Redesigning an antibody Fv against phosphoribosyl-ATP pyrophosphatase

The target is phosphoribosyl-ATP pyrophosphatase from Hydrogenovibrio crunogenus: MSNDILLQLDKILDARKTESPETSYVASLYEKGLDKILKKVGEEATETVMAAKDAEYTQNNDNLVYEVADLWFHTLILLSHQGLSSTDITNELQKRFGLSGHEEKANRSKNDA

The starting Fv is: VH: QVQLVQSGAEVKKPGSSVKVSCKASGGSINDFAISWVRQAPGQGLEWMGWIILLLDVTNYAQKFQGRVIITADESSNTAYMELNSLKSEDTAVYYCAKVYTENPDSVLRGTHNALDIWGQGTMVTVSS VL: DIVLTQTPLSLPVSLGDQASISCRSSQSIPPRSKVGLIHWYLQKPGQSPKLLIYKISNRFSGVPDRFSGSGSGTDFTLKISRVEAEDLGVYFCSQNGYGGVTTFGAGTKLELK

Folding the sequences together gives this model.
């Protein structure tokens, strides 16, 4: 998956903050708040576990990939709700390996604090 | 209530290209994926590819990779399928169809659903 | 690549008969899967296909309750409890694979004896 898809999702998820909860699933999650978003993250983590176990005997990982992607999707909603994005996560991973993040990102993090 | 209306029938020579349009009404093309399916005379259905305009993402059937280009234009609410290097075997009815979504954001979670609304079809005849 | 095998290819019936159409997938679907599910369409002569059943067993809006879908693993069935004249035509099953790749069965023609 290219970084472009995560960046595109970040932009769309942020734009959904101003959409109607009646016509947008993402907007409905923002309206319902953090506890609902966290519940969805936990549900998708559980679905991921079950999909991995199912794949052991079906020899088919398509559903596992779907559930992991859906887990990522809901964690992206969580991040967006908290004023963060996928770039905060990739920067954290880069830091763990000594690959410093871009200066623009560091400045944004300081401004949020 | 979404409707898909396609461009009219076309007669083409081998080696040329065709571009079929699919105009949506009753909903925004950004809220769903558009899939393209063709049907040769007396034969079954053959999936060609889909587009999610909101994400600017396409996926093509391997058989058509390199010959098909699927695009969409938000301002006209229209999807397009262009098939290049036409052969007589490409004679078929070409359909656009909407991937079923429970709400507009369902398109952000993928294209793993049925095709609920179909265009009327566009007959493309390739003959010398 | 997924292969869908429909049987029978032709199904002659009398009006009022029960009809049953089989779709067998080359790929096993786990019980809780959200992907790789089977859908059913009817195409009447000169018309576009119309959705009947999505995700194995859900009737699409406006579809009469004489239509039902079922199945699991590799074996899926569309049943019509009492065939009416408007039900005649060609039935296709379909399945979504990885990346939303769509496969169709070859079709089953439901026709009068």
């Amino acid at each position: 998956m290219s970084n472009d898809i995560l960046l595109q999702l970040d932009k769309i998820l942020d734009a959904r903050k101003t959409e109607s909860p009646e016509t947008s699933y993402v907007a409905s999650l923002y309206e319902k708040g953090l506890d609902k978003i966290l519940k969805k993250v936990g549900e998708e983590a559980t679905e991921t576990v079950m999909a991995a176990k199912d794949a052991e005997y079906t020899q088919n990982n398509d559903n596992l990939v779907y559930e992991v992607a859906d887990l990522w999707f809901h964690t992206l909603i969580l991040l967006s709700h908290q004023g963060l994005s996928s770039t905060d996560i990739t920067n954290e991973l880069q830091k763990r390996f000594g690959l410093s993040g871009h200066e623009e990102k560091a400045n944004r993090s300081k401004n949020d604090a | 209530q979404v409707q898909l209306v396609q461009s009219g029938a076309e007669v083409k020579k081998p080696g040329s290209s065709v571009k079929v349009s699919c105009k949506a009404s009753g909903g925004s093309i950004n809220d769903f994926a558009i899939s393209w399916v063709r049907q040769a005379p007396g034969q079954g259905l053959e999936w060609m590819g889909w587009i999610i305009l909101l994400l600017d993402v396409t996926n093509y059937a391997q058989k058509f990779q390199g010959r098909v280009i699927i695009t969409a234009d938000e301002s006209s609410n229209t999807a397009y399928m262009e098939l290049n290097s036409l052969k007589s075997e490409d004679t078929a009815v070409y359909y656009c169809a909407k991937v079923y979504t429970e709400n507009p954001d369902s398109v952000l979670r993928g294209t793993h659903n049925a095709l609920d609304i179909w265009g009327q079809g566009t007959m493309v005849t390739v003959s010398s | 690549d997924i292969v869908l095998t429909q049987t029978p290819l032709s199904l002659p019936v009398s009006l009022g008969d029960q009809a049953s159409i089989s779709c067998r997938s080359s790929q096993s679907i786990p019980p809780r899967s959200k992907v790789g599910l089977i859908h059913w369409y009817l195409q009447k002569p000169g018309q576009s296909p119309k959705l009947l059943i999505y995700k194995i067993s859900n009737r699409f809006s406006g579809v009469p309750d004489r239509f039902s879908g079922s199945g699991s693993g590799t074996d899926f069935t569309l049943k019509i409890s009492r065939v009416e004249a408007e039900d005649l035509g060609v039935y296709f099953c379909s399945q979504n694979g990885y990346g939303g790749v769509t496969t169709f069965g070859a079709g089953t023609k439901l026709e009068l004896k």

The site is mostly helical. CDR-H2 sits by target Ile5, Gln8 and Ile12. CDR-H3 reaches Arg16, the Thr23 to Val26 stretch, Asp70 and Phe73, while CDR-L1 covers an acidic surface around Asn63 and Tyr66. Antibody residues carry H: or L: for the heavy or light chain, target residues have no prefix, and numbering is sequential along each chain. All structures and outcomes here are computed predictions, with nothing measured.

Round 1 tries L:Gln27 to His with L:Val35 to Tyr; binding drops, per model. Originally the glutamine rests against Asn60, and the valine against Asp62, Asn63 and Tyr66. A tyrosine may be too bulky for the valine's spot, but the variant has no reliable pose to confirm that. The starting design stays as the current lead.

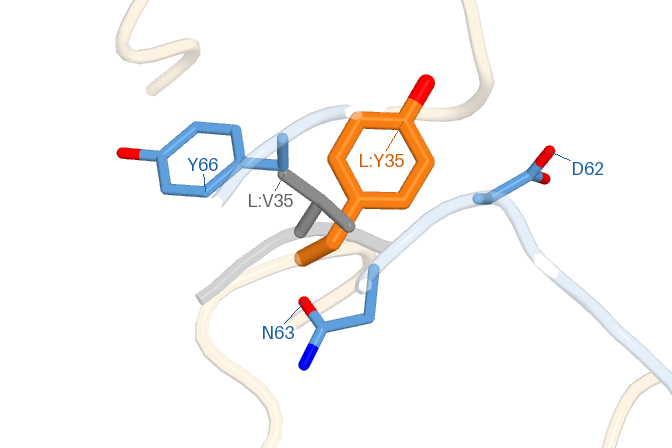
L:Val35 to Tyr beside Asp62, Asn63 and Tyr66, with the old side chain gray, the new one orange and target residues blue. Only one of the repeated predictions is pictured each time, with dashes for its possible hydrogen bonds; the discussion ignores those that don't recur across predictions.

In round 2, the variant with H:Leu54 to Met and L:Val35 to Pro is a far weaker predicted binder than the current lead. It cannot be placed with confidence, so any explanation is tentative. Methionine is more flexible than the leucine that lies against Ile12, and proline could distort CDR-L1 where it meets the target.

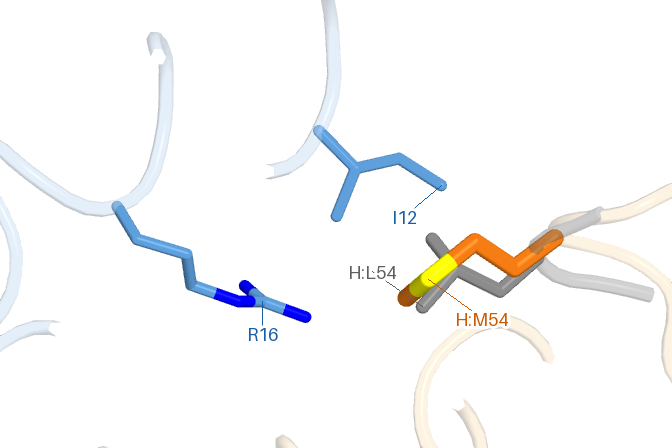
H:Leu54 to Met, with target Ile12 and Arg16.

Round 3 pairs H:Leu54 to Gly with L:Ser33 to Thr, making the Fv a much poorer modelled binder. Glycine has no side chain to cover Ile12, and threonine's extra methyl might disturb the hydrogen bond that the serine makes to Asn63. The pose is again uncertain, and either replacement could be responsible.

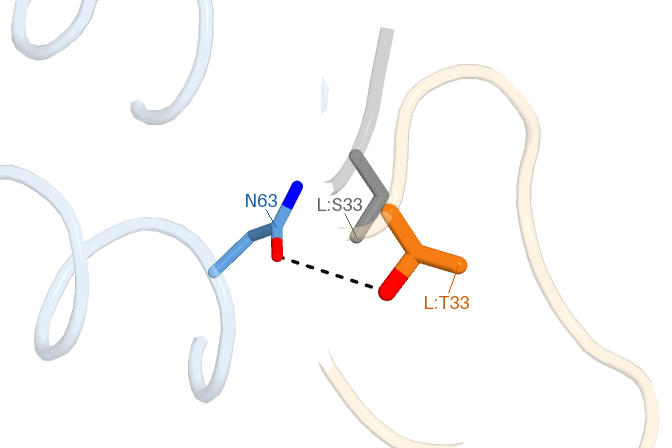
L:Ser33 to Thr next to target Asn63.

Round 4 tests H:Asn103 to Val with H:Pro104 to Glu, and predicted binding falls. In the current lead the asparagine has no stable contact, while the proline touches Thr23. Changing both neighbours may reshape CDR-H3, though no dependable structure emerges to show how.

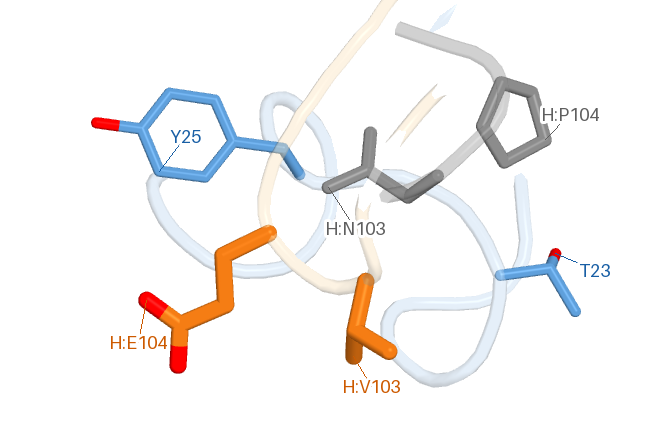
H:Asn103 to Val and H:Pro104 to Glu, laid onto the earlier design's pose near Thr23 and Tyr25.

In round 5, H:Pro104 to Ile with L:Arg32 to Gly yields a stronger predicted binder, which becomes the current lead. Where the proline meets only Thr23, the isoleucine lies against Arg16, Glu19 and Ser24 and forms a backbone-to-backbone hydrogen bond with Thr23. Unlike proline, it has a backbone NH to donate. Nearby, H:Asn103 picks up Tyr25 and H:Leu108 picks up Leu9.

The glycine gives up the arginine's salt bridge to Asp54 and its contact with Met50. Packing also lapses between H:Leu55 and Ile12, L:Gln27 and Asn60, and L:Ser33 and Asn63. The closer CDR-H3 fit plausibly outweighs these losses, but neither replacement is tested alone.

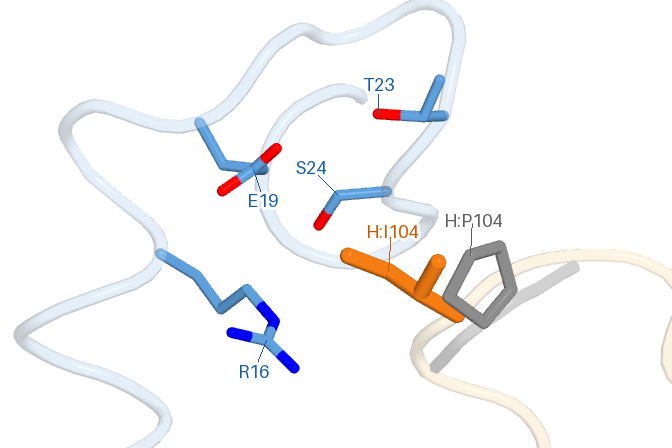
H:Pro104 to Ile among target Arg16, Glu19, Thr23 and Ser24.

Relative to that lead, round 6's H:Ile34 to Val and H:Leu53 to Ala make a better computed binder, and both are carried forward. These positions, in CDR-H1 and CDR-H2, make no consistent target contact before or after. Elsewhere H:His112 gains Tyr66 and H:Leu108 loses Leu9. Smaller side chains may let the loops settle differently, but the contacts offer no direct explanation.

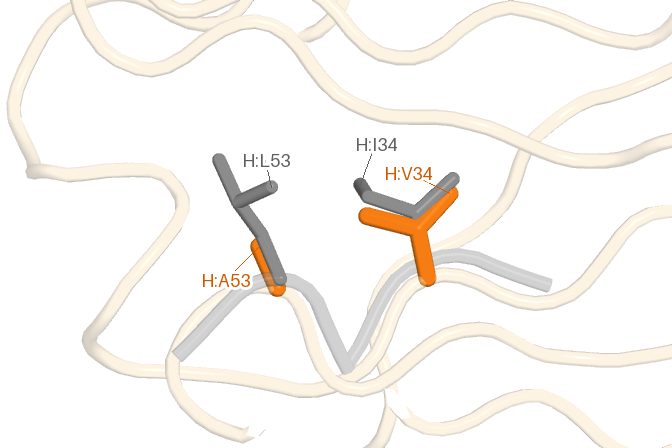
H:Ile34 to Val and H:Leu53 to Ala, with no target residue close enough to draw.

Round 7 tries H:Arg109 to Phe with L:Val35 to Gly; modelled binding drops sharply. The arginine, in CDR-H3, forms a salt bridge with Asp70 and leans on Phe73, although it sits near the positive Lys40. Phenylalanine finds Tyr25, Phe73 and His74 but cannot pair with the acid. The glycine loses the valine's packing and its backbone hydrogen bond to Asn63. L:Pro30 also leaves Asp54 and Thr58, and L:Lys34 loses its own backbone bond to Asn63, suggesting that much of CDR-L1 loosens.

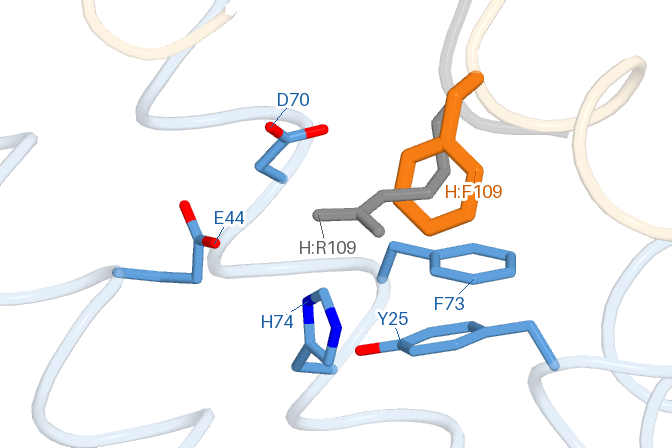
H:Arg109 to Phe, with target Tyr25, Glu44, Asp70, Phe73 and His74.

Round 8's variant, H:Arg109 to Tyr plus L:Gln27 to Lys, is predicted to bind more weakly than the current lead. Tyrosine keeps Phe73 and hydrogen bonds to Asp70, but a neutral hydroxyl may be a poor substitute for a charged partner. The lysine only grazes Asn60, to which the lead's glutamine hydrogen bonds.

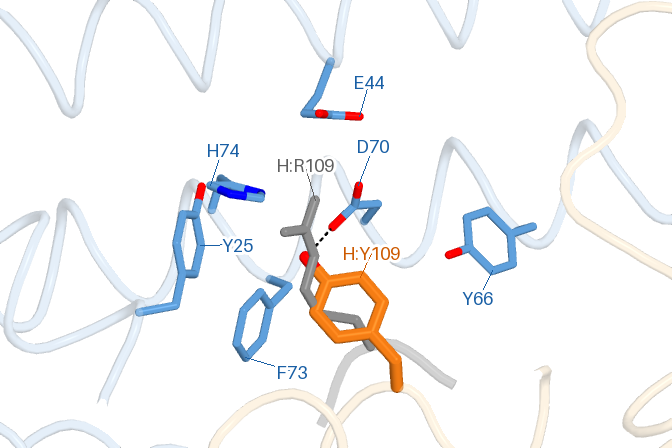
H:Arg109 to Tyr amid target residues including Tyr66, Asp70 and Phe73.

In round 9, H:Arg109 to Gly and L:Ser33 to Ala make the Fv a poorer binder, per model. Glycine abandons Asp70 and Phe73 and just brushes Tyr66. Serine and alanine are both marginal against Asn63, so the missing arginine is the likelier cause, even with the repulsion from Lys40 gone.

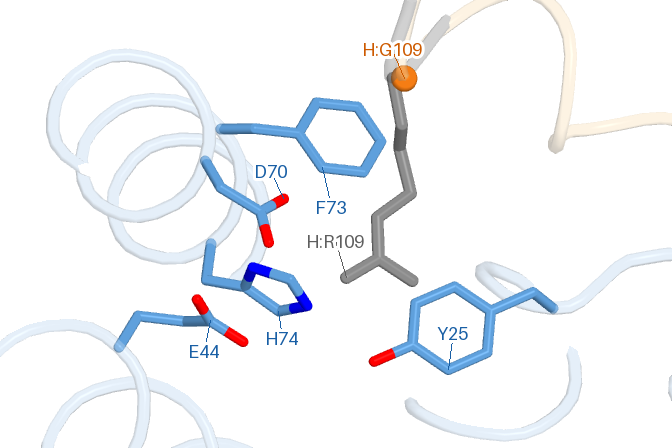
H:Arg109 to Gly, with target residues including Tyr25, Asp70 and Phe73.

Round 10 tests H:Leu55 to Ile with L:Gly97 to Ala, and computed binding declines. The leucine contacts Ile5 and hydrogen bonds through its backbone to Gln8. Isoleucine merely skims Ile5, Gln8 and Ile12, perhaps because it branches closer to the backbone. In CDR-L3, the alanine loses the glycine's faint contact with Asp62. Elsewhere L:Ser33 gains a hydrogen bond to Asn63 and L:Lys34 packs against Glu67, while L:Pro30 slips off Asp54.

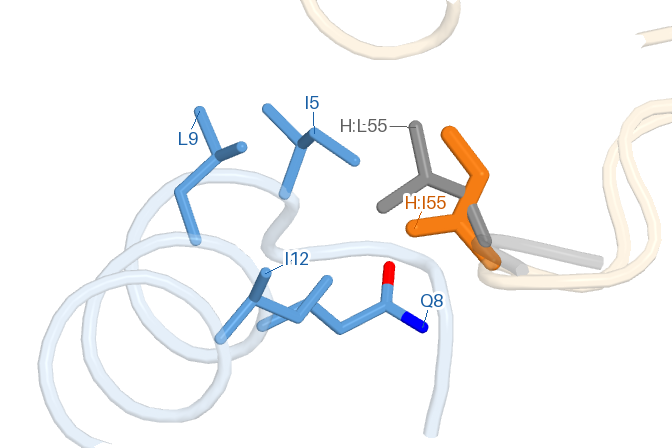
H:Leu55 to Ile facing target Ile5, Gln8, Leu9 and Ile12.

With L:Lys34 to Tyr and L:Tyr98 to Ser, round 11's variant is a weaker predicted binder. The new tyrosine keeps the backbone bond to Asn63 and lies against Tyr66 and Glu67, but the lysine's salt bridges to Glu47 and Glu67 are gone. The small serine hardly reaches Asp62, where L:Tyr98 covers both Asp62 and Val65. Lost charge pairing and lost packing could both contribute.

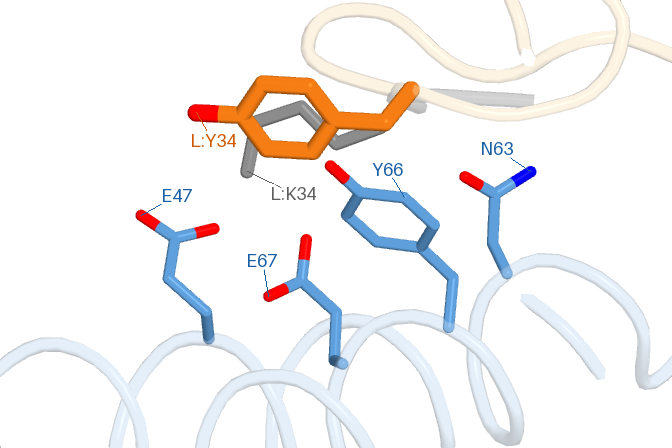
L:Lys34 to Tyr, with target Glu47, Asn63, Tyr66 and Glu67.

In round 12, H:Val107 to Pro and L:Gly99 to Leu make a better modelled binder, which takes over as the current lead. Neither position holds a target contact in either design, so contacts don't explain the gain. Adding a proline and removing a glycine both restrict the backbone, which might steady CDR-H3 and CDR-L3.

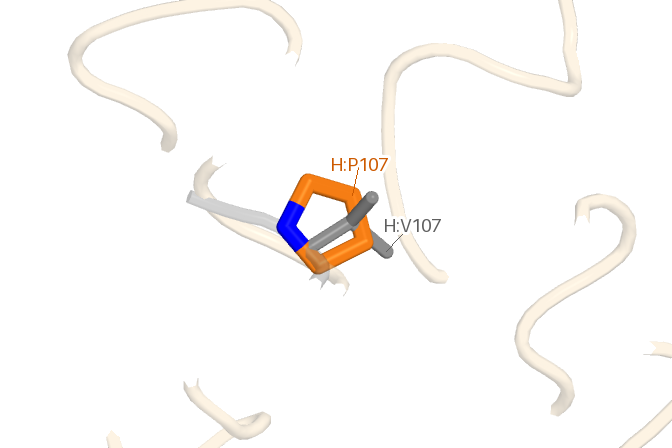
H:Val107 to Pro, with no target residue in drawing range.

Round 13 tries H:Asn30 to Arg with L:Val35 to Ile; predicted binding falls steeply. The asparagine, in CDR-H1, has no regular target partner, whereas the valine fits against Asp62, Asn63 and Tyr66. Even one extra carbon may crowd that spot, although the variant's pose is too uncertain to tell.

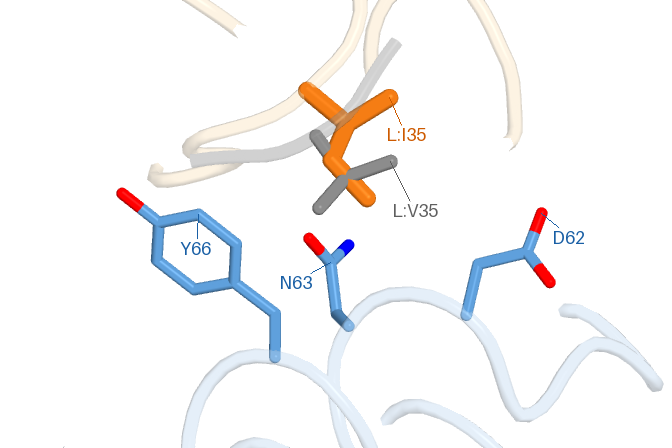
L:Val35 to Ile beside target Asp62, Asn63 and Tyr66.

Round 14 combines H:Asn30 to Arg with H:Thr111 to Pro, and the variant is expected to bind about as well as the current lead, which stays. Neither position engages the target before or after, though H:Arg109 loses a contact with Tyr25. Since H:Arg30 is tolerated here, L:Ile35 is the probable cause of the drop in round 13.

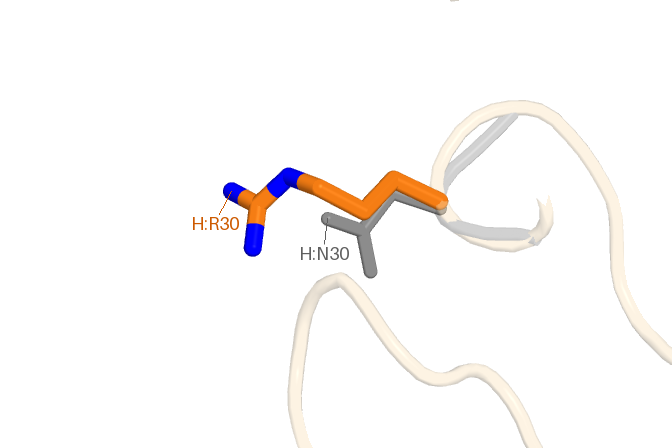
H:Asn30 to Arg, with no target residue near enough to show.

The best design overall comes from round 12 and is predicted to bind far better than the start. It carries H:Ile34 to Val, H:Leu53 to Ala, H:Pro104 to Ile, H:Val107 to Pro, L:Arg32 to Gly and L:Gly99 to Leu.

Its sequence is: VH: QVQLVQSGAEVKKPGSSVKVSCKASGGSINDFAVSWVRQAPGQGLEWMGWIIALLDVTNYAQKFQGRVIITADESSNTAYMELNSLKSEDTAVYYCAKVYTENIDSPLRGTHNALDIWGQGTMVTVSS VL: DIVLTQTPLSLPVSLGDQASISCRSSQSIPPGSKVGLIHWYLQKPGQSPKLLIYKISNRFSGVPDRFSGSGSGTDFTLKISRVEAEDLGVYFCSQNGYLGVTTFGAGTKLELK

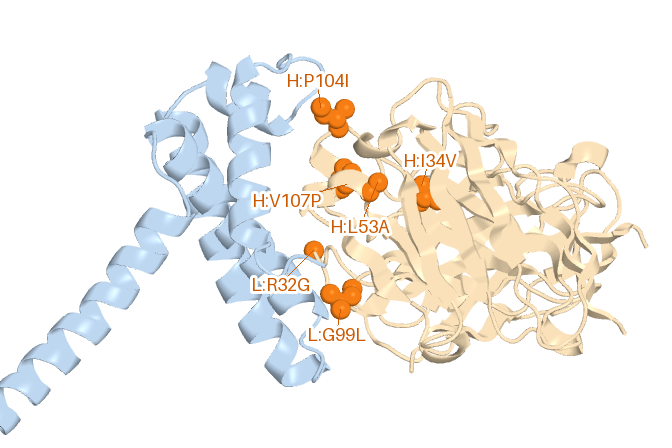
The final complex, with the target pale blue, the binder pale orange and side chains that differ from the start as orange spheres.

On the heavy chain, the predictions favor leucines at H:54 and H:55 against Ile12 and Ile5, an isoleucine at H:104 along the loop around Thr23, and an arginine at H:109 pairing with Asp70. H:Asp105, bonded to Arg16 and Ser24 through Val26, and H:Leu108, on Ile12 and Phe73, also look central, though neither is varied. On the light chain they favor a positive L:Lys34 for Glu47 and Glu67, a compact valine at L:35 and an aromatic L:Tyr98 over Asp62 and Val65.

The things to avoid, as far as paired replacements can show, are neutralizing H:Arg109 or L:Lys34, reshaping the contacting CDR-H2 leucines, and replacing L:Val35, where every variant tried fares worse. The salt bridge from L:Arg32 appears expendable. Beyond that, the predictions favor keeping the core contacts and tuning the loop positions beside them.